The binder covers a patch of PyrR, the bifunctional pyr operon transcriptional regulator/uracil phosphoribosyltransferase from Verrucomicrobiota, where a helix and nearby loops expose nonpolar side chains bordered by arginines.

Target sequence: MLVKKTIDSEEIVAAIGKMADAIATAHPKADNLVLAGIANGGISLCTLLEKELAKRLGTSIPKAIIDISFHRDDIGQNPITKEVQATHMATDPEDSTIILVDDVLFSGRTVRAAIAEVLTIGRPYQVELAVLVDRGNRRLPFAANYTGIVEDTTPQQKVMVNLDLDKPTESSIEITEA

Starting minibinder, 63 residues: SEEEEREYDEYQRSFDEKMAEYKALQEKNGKVSDEDNRRFLKWFNESFDRFEARIAEIEKRQQ

Predicted complex (target, then binder):
């Protein structure tokens, strides 16, 4: 395993702030806004992003969790078992703008699954996408509305995002060669 | 490959058409009915499955 690049916490904090600025500009009144973290990688980012957005908008923003984790298990020879977390949405999605939040945008398959889950639950007015890292290699027609960091990677590289909710200065992003 | 790019373009075009149709239903009725939403979700999942199957077939032939 070769570490090719590390993105430090200072850049991550700045990226989250940039995303919050863009969201606040697009939604200055916070009308029917919900941040929905895509489990599991998007949950911590959703919390950090909500903190920054609440400062800018003067109100807390409802959060939700979208669980898509095991619909595609056993692809290839990599059987990893994870705890399944049920989709939880405390706010009625009717006529809301739902901002899906994920740490990494890759092929778009995760985003596709999250959209299907949202439309199973309710009828939002619109769905937007916020990602901390756009790593390229997209195969599906899903682009982020709000991107923190753009990093060109090969399909063989891994992008690992570590977000520390208690000490954001301990956060890191590592790009490794397999 | 050029063959894979044609599949991606076709999926993109069909997706754009269906999203426009969904949006029109929302604008006309204020929200999409449960029946129309189920039809859209069926298409949404099936079109993705077809796209993936076609890509897999192309990649298999190229090995």
């Amino acid at each position: 395993m070769l570490v090719k690049k590390t993105i430090d916490s200072e850049e991550i904090v700045a990226a989250i702030g940039k995303m919050a600025d863009a969201i606040a500009t697009a939604h200055p009144k916070a009308d029917n806004l919900v941040l929905a973290g895509i489990a599991n990688g998007g949950i911590s980012l959703c919390t950090l992003l909500e903190k920054e957005l609440a400062k800018r908008l003067g109100t807390s923003i409802p959060k939700a969790i979208i669980d898509i984790s095991f619909h595609r298990d056993d692809i290839g020879q990599n059987p990893i078992t994870k705890e399944v977390q049920a989709t939880h949405m405390a706010t009625d999605p009717e006529d809301s703008t739902i901002i899906l939040v994920d740490d990494v945008l890759f092929s778009g398959r995760t985003v596709r699954a999250a959209i299907a889950e949202v439309l199973t639950i309710g009828r939002p007015y619109q769905v937007e996408l916020a990602v901390l890292v756009d790593r390229g290699n997209r195969r599906l027609p899903f682009a982020a509305n709000y991107t923190g960091i753009v990093e060109d990677t090969t399909p063989q590289q891994k992008v690992m995002v570590n977000l520390d909710l208690d000490k954001p200065t301990e956060s890191s992003i590592e790009i490794t060669e397999a | 490959s050029e063959e894979e790019e044609r599949e991606y373009d076709e999926y993109q075009r069909s997706f754009d058409e269906k999203m426009a149709e969904y949006k029109a239903l929302q604008e006309k009725n204020g929200k999409v009915s449960d029946e129309d939403n189920r039809r859209f979700l069926k298409w949404f999942n099936e079109s993705f499955d077809r796209f993936e199957a076609r890509i897999a077939e192309i990649e298999k032939r190229q090995q």

The binder's first helix lies against the target loop carrying L140, P141 and F142 and reaches target Y125. Its second follows the target helix from R109 to L119. Every structure and every effect on binding here is computed rather than measured. Each trial alters the running best, initially the starting design, and is compared with it.

Does Y22→W/S33→T raise predicted binding?

Result: It doesn't; it lowers it. Binder Y22, in the first helix, only grazes target L119 and R123, and binder S33, in the connecting loop, grazes the same arginine. The variant cannot be placed reliably on the target, and such light contacts do not explain the loss. Neither replacement is kept.

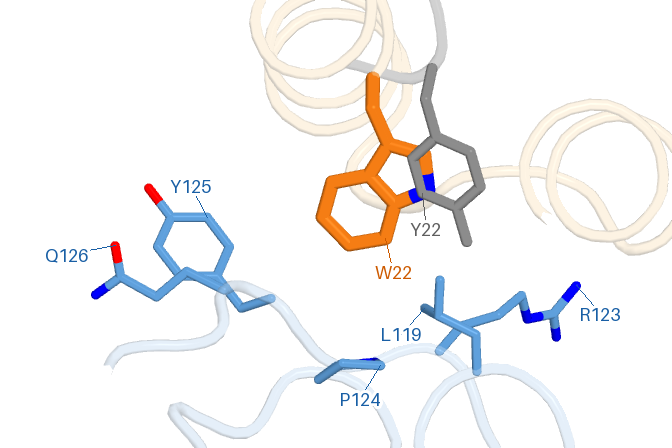
Binder Y22→W, with the old side chain in gray, the new one in orange, and target L119, R123, P124, Y125 and Q126 in blue. These views use one predicted model apiece and draw its polar contacts as dashes; the discussion ignores those that don't recur across predictions.

Does Y11→V/F40→L tend to improve or spoil modelled binding?

Result: It seems to do neither. In the binder's first helix, Y11 rests on target L140 and P141, whereas the smaller valine reaches only P141. In the second, leucine at 40 meets target L119 as phenylalanine does. Binder K23 and F48 gain contacts with target Y125 and P141 respectively, while binder Q12 and F15 lose their hold on the target loop, so gains and losses may cancel. The running best stays.

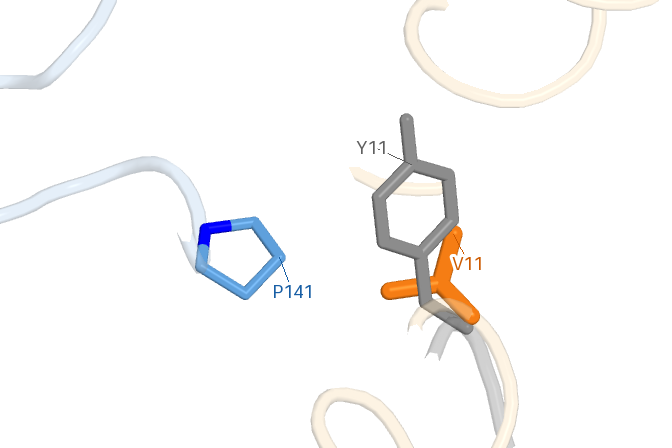
Binder Y11→V beside target P141, with the old binder laid onto the new pose.

What effect does F44→L have on computed affinity?

Result: Computed affinity decreases. Binder F44, in the second helix, sits among target R112, I115, A116 and F142. With leucine there is no dependable pose; the smaller side chain probably fills this hollow less well than a broad ring. F44 stays.

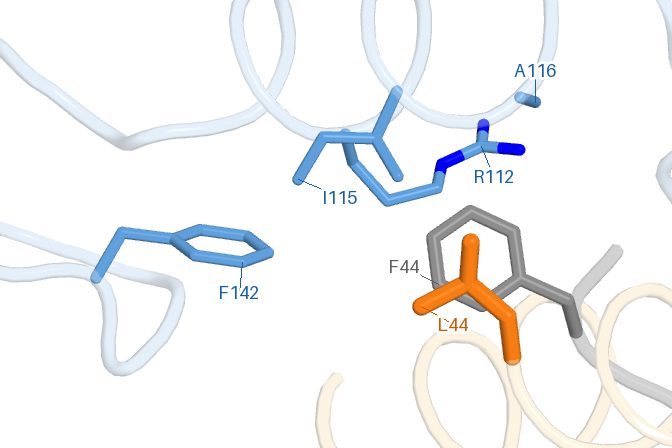
Binder F44→L among target R112, I115, A116 and F142.

Is E52→R expected to raise binding?

Result: It isn't; it is expected to lower it. Binder E52, further along the second helix, forms a salt bridge with target R109. The variant's position is uncertain, but reversing the charge plausibly turns attraction into repulsion. The replacement is dropped.

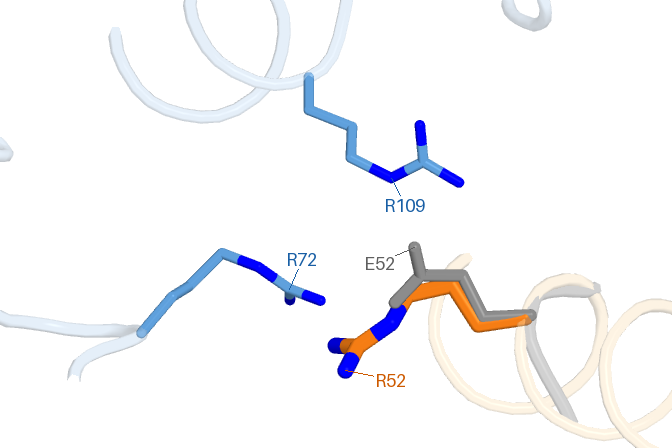
Binder E52→R with target R72 and R109, the variant laid onto the earlier design's pose.

Would F44→Q tend to improve or spoil predicted binding?

Result: It tends to spoil it. The binder gives up the ring that lies against target R112, I115, A116 and F142, and no clear bound arrangement emerges. A polar amide is a poor partner for nonpolar surface, but since leucine also falls short, size and shape probably matter too. F44 is retained.

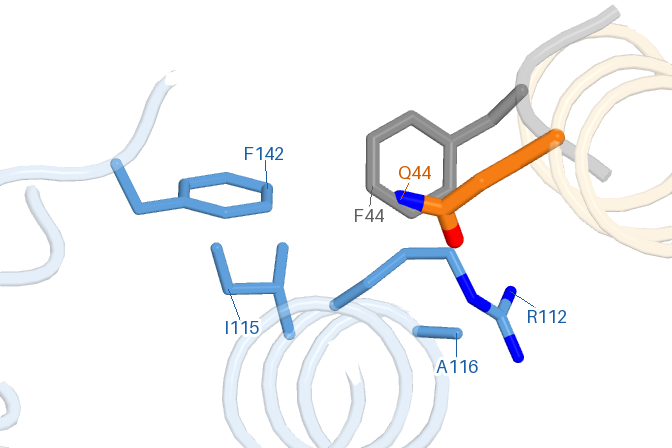
Binder F44→Q among target R112, I115, A116 and F142.

How does Y11→L affect modelled affinity?

Result: Modelled affinity increases. Binder L11 keeps the tyrosine's contact with target P141 and gives up target L140. Binder F48 leaves target R109 and gains P141 and F142, while binder N45 adds a backbone hydrogen bond with target R112. A less bulky side chain at 11 may let the second helix settle against the target loop. Y11→L enters the running best.

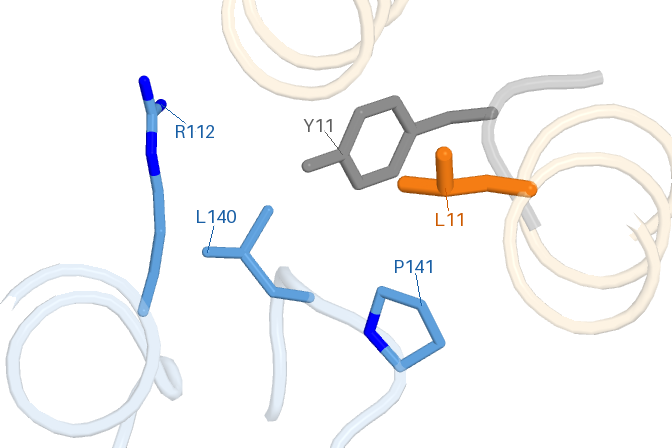
Binder Y11→L with target R112, L140 and P141.

Does M19→F raise computed binding?

Result: It doesn't; it lowers it. Neither side chain at this first-helix position touches the target steadily. Elsewhere, binder F15 and F44 lose target F142 and binder Q12 loses target P141, although binder E52 gains a salt bridge with target R112. The effect seems indirect, perhaps because the rigid ring shifts the binder's helices. M19 stays.

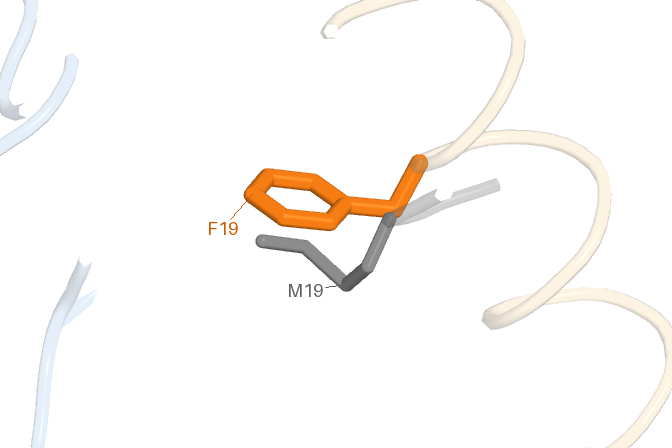
Binder M19→F, with no target residue close enough to be drawn.

Is L41→V/F48→W predicted to improve or spoil binding?

Result: It is predicted to spoil it badly. In the second helix, binder L41 covers target A116 and L119, and binder F48 fits against target R112, L140, P141 and F142. The variant has no trustworthy pose. Valine may be too short or tryptophan too large, but the trial cannot separate them. Both are discarded.

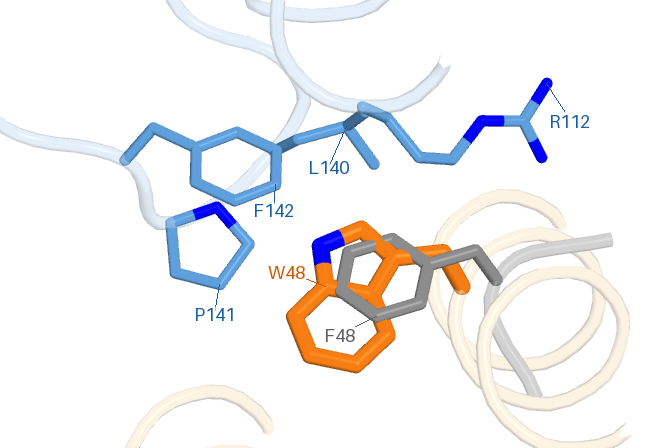
Binder F48→W with target R112, L140, P141 and F142.

What does E52→L do to predicted affinity?

Result: Predicted affinity decreases sharply. In the running best, binder E52 lies against target R109 and L140 and pairs with the arginine's charge. Leucine cannot make that salt bridge, and the variant's placement is unresolved. Together with the arginine trial, this suggests that the negative charge matters. E52 stays.

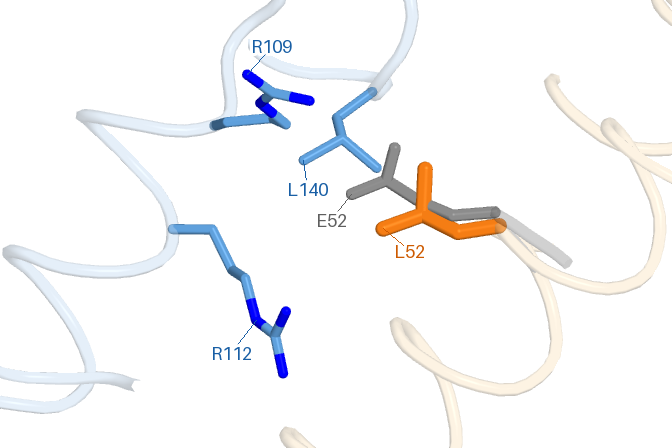
Binder E52→L with target R109, R112 and L140.

Does F15→V/N37→Y raise modelled binding?

Result: It doesn't; it lowers it greatly. Binder F15, in the first helix, contacts target F142. Binder N37, early in the second, hydrogen-bonds to the backbone of target L119 and leans on target R123. With no reliable pose for the variant, the cause could be lost aromatic packing at 15, crowding at 37, or both. Neither replacement is carried forward.

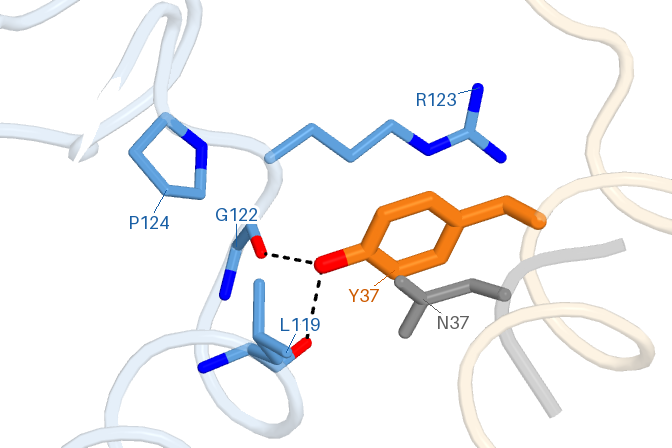
Binder N37→Y with target L119, G122, R123 and P124.

Does D49→V tend to improve or spoil computed binding?

Result: It tends to spoil it. Binder D49, in the second helix, forms a salt bridge with target R112. Valine makes no lasting target contact, and the backbone hydrogen bond between binder N45 and that arginine also disappears. The aspartate may help hold the arginine in position. The running best is unchanged.

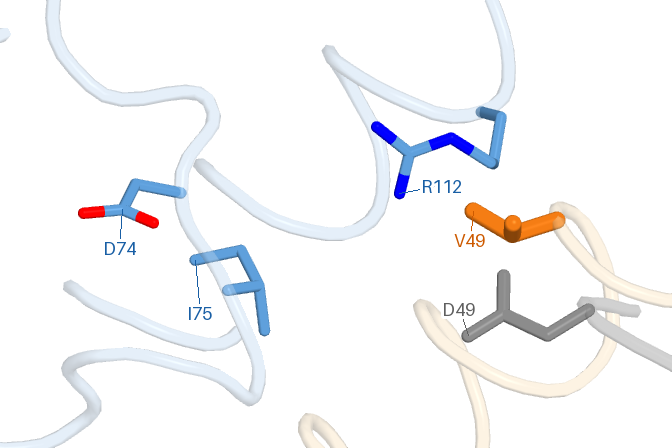
Binder D49→V with target D74, I75 and R112.

What effect does Q12→A/N37→H have on expected affinity?

Result: Expected affinity increases. Binder A12, in the first helix, touches target P141 just as glutamine does. Binder H37 keeps the hydrogen bond to the backbone of target L119, adds one to the backbone of G122, and lies against both L119 and R123. Some packing is lost: binder L41 with target A116, binder F48 with target P141, and binder E52 with target R109. Histidine, more compact than tyrosine, may suit this exposed backbone, and alanine favors a helix, but neither can be credited alone. Both join the running best.

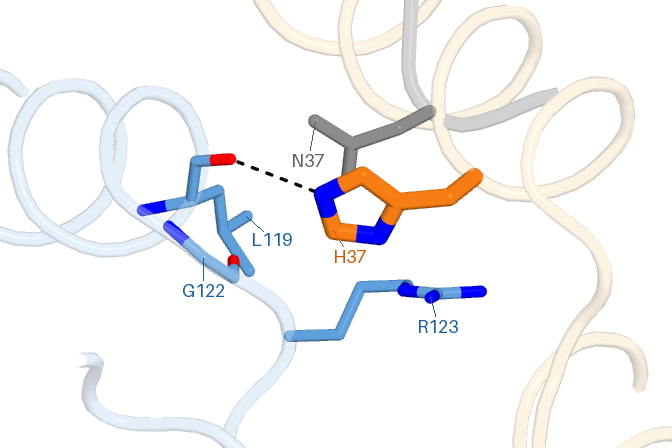
Binder N37→H with target L119, G122 and R123.

Is Q26→A/F48→W predicted to raise binding?

Result: It isn't; predicted binding falls steeply. Binder Q26, late in the first helix, rests on target Y125 and hydrogen-bonds to its backbone, a bond that alanine's side chain cannot make. Binder F48 contacts target R112, L140 and F142. The variant cannot be positioned with confidence. Tryptophan at 48 is common to this loss and an earlier one, which casts suspicion on it without isolating it. The pair is dropped.

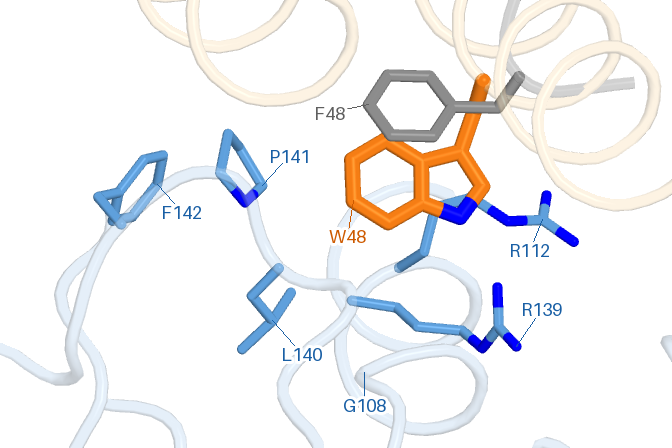
Binder F48→W with target G108, R112, R139, L140, P141 and F142.

Would Q26→H tend to improve or spoil modelled binding?

Result: It tends to improve it, and by a wide margin. Where glutamine engages only target Y125, binder H26 hydrogen-bonds to target D95 and to the backbone of R123 and P124, nestling against these residues and Y125. Binder M19 now reaches target V127 and binder Y22 settles on target R123 and P124, though binder F44 loses target F142. A flat ring with two nitrogens probably suits the site because it can pack and hydrogen-bond across neighboring loops. Q26→H is carried forward.

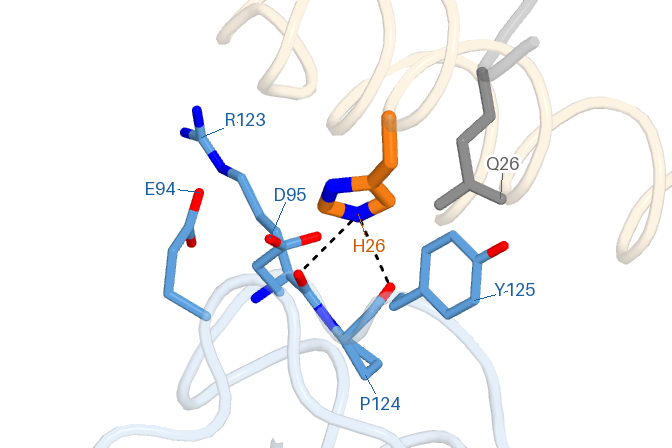
Binder Q26→H with target E94, D95, R123, P124 and Y125.

How does L11→I affect computed affinity?

Result: There is no discernible effect on computed affinity. Either side chain at binder position 11 touches target P141, and binder F48 trades target L140 for P141. The two equally sized nonpolar residues appear interchangeable here. The running best keeps L11.

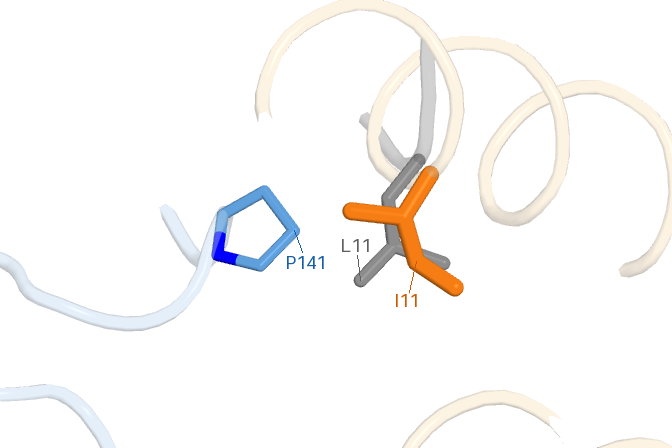
Binder L11→I beside target P141.

The best design overall carries Y11→L/Q12→A/Q26→H/N37→H. Its interface is modelled with confidence, and it is predicted to bind far better than the starting design.

Final sequence: SEEEEREYDELARSFDEKMAEYKALHEKNGKVSDEDHRRFLKWFNESFDRFEARIAEIEKRQQ

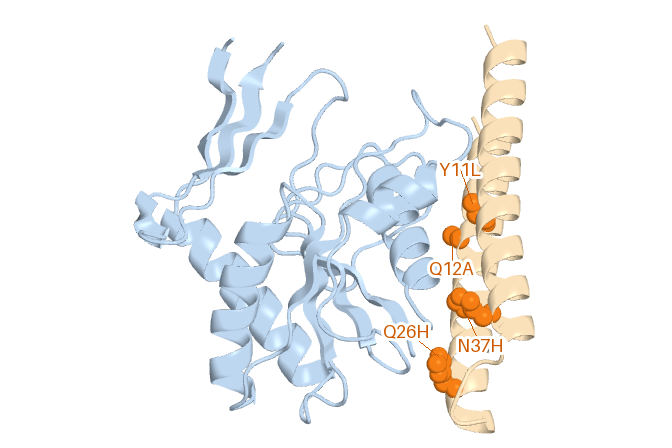
The whole final complex, with the target in pale blue, the binder in pale orange, and side chains that differ from the start as orange spheres.

What does this target want from a binder?

The predictions favor a nonpolar center, with binder F44 against target R112, I115 and A116, and binder F48 against target R112, L140 and F142. Binder F15, F40 and L41 extend that surface, though they, like F48, are never varied alone. Beside target P141, the predictions favor leucine or isoleucine at binder position 11.

At one end of the patch, they favor compact rings that can hydrogen-bond: above all binder H26, facing target D95 and the backbone of R123 and P124, and also binder H37, facing target L119, whose benefit is seen only together with binder A12. At the other end, they favor acidic side chains, with binder D49 paired to target R112 and binder E52 to target R109.

In the binder, the predictions argue against leucine or glutamine at 44, removing the negative charge at 49 or 52, and phenylalanine at 19. Tryptophan at 22 or 48 and tyrosine at 37 also call for caution, although that evidence comes only from paired replacements.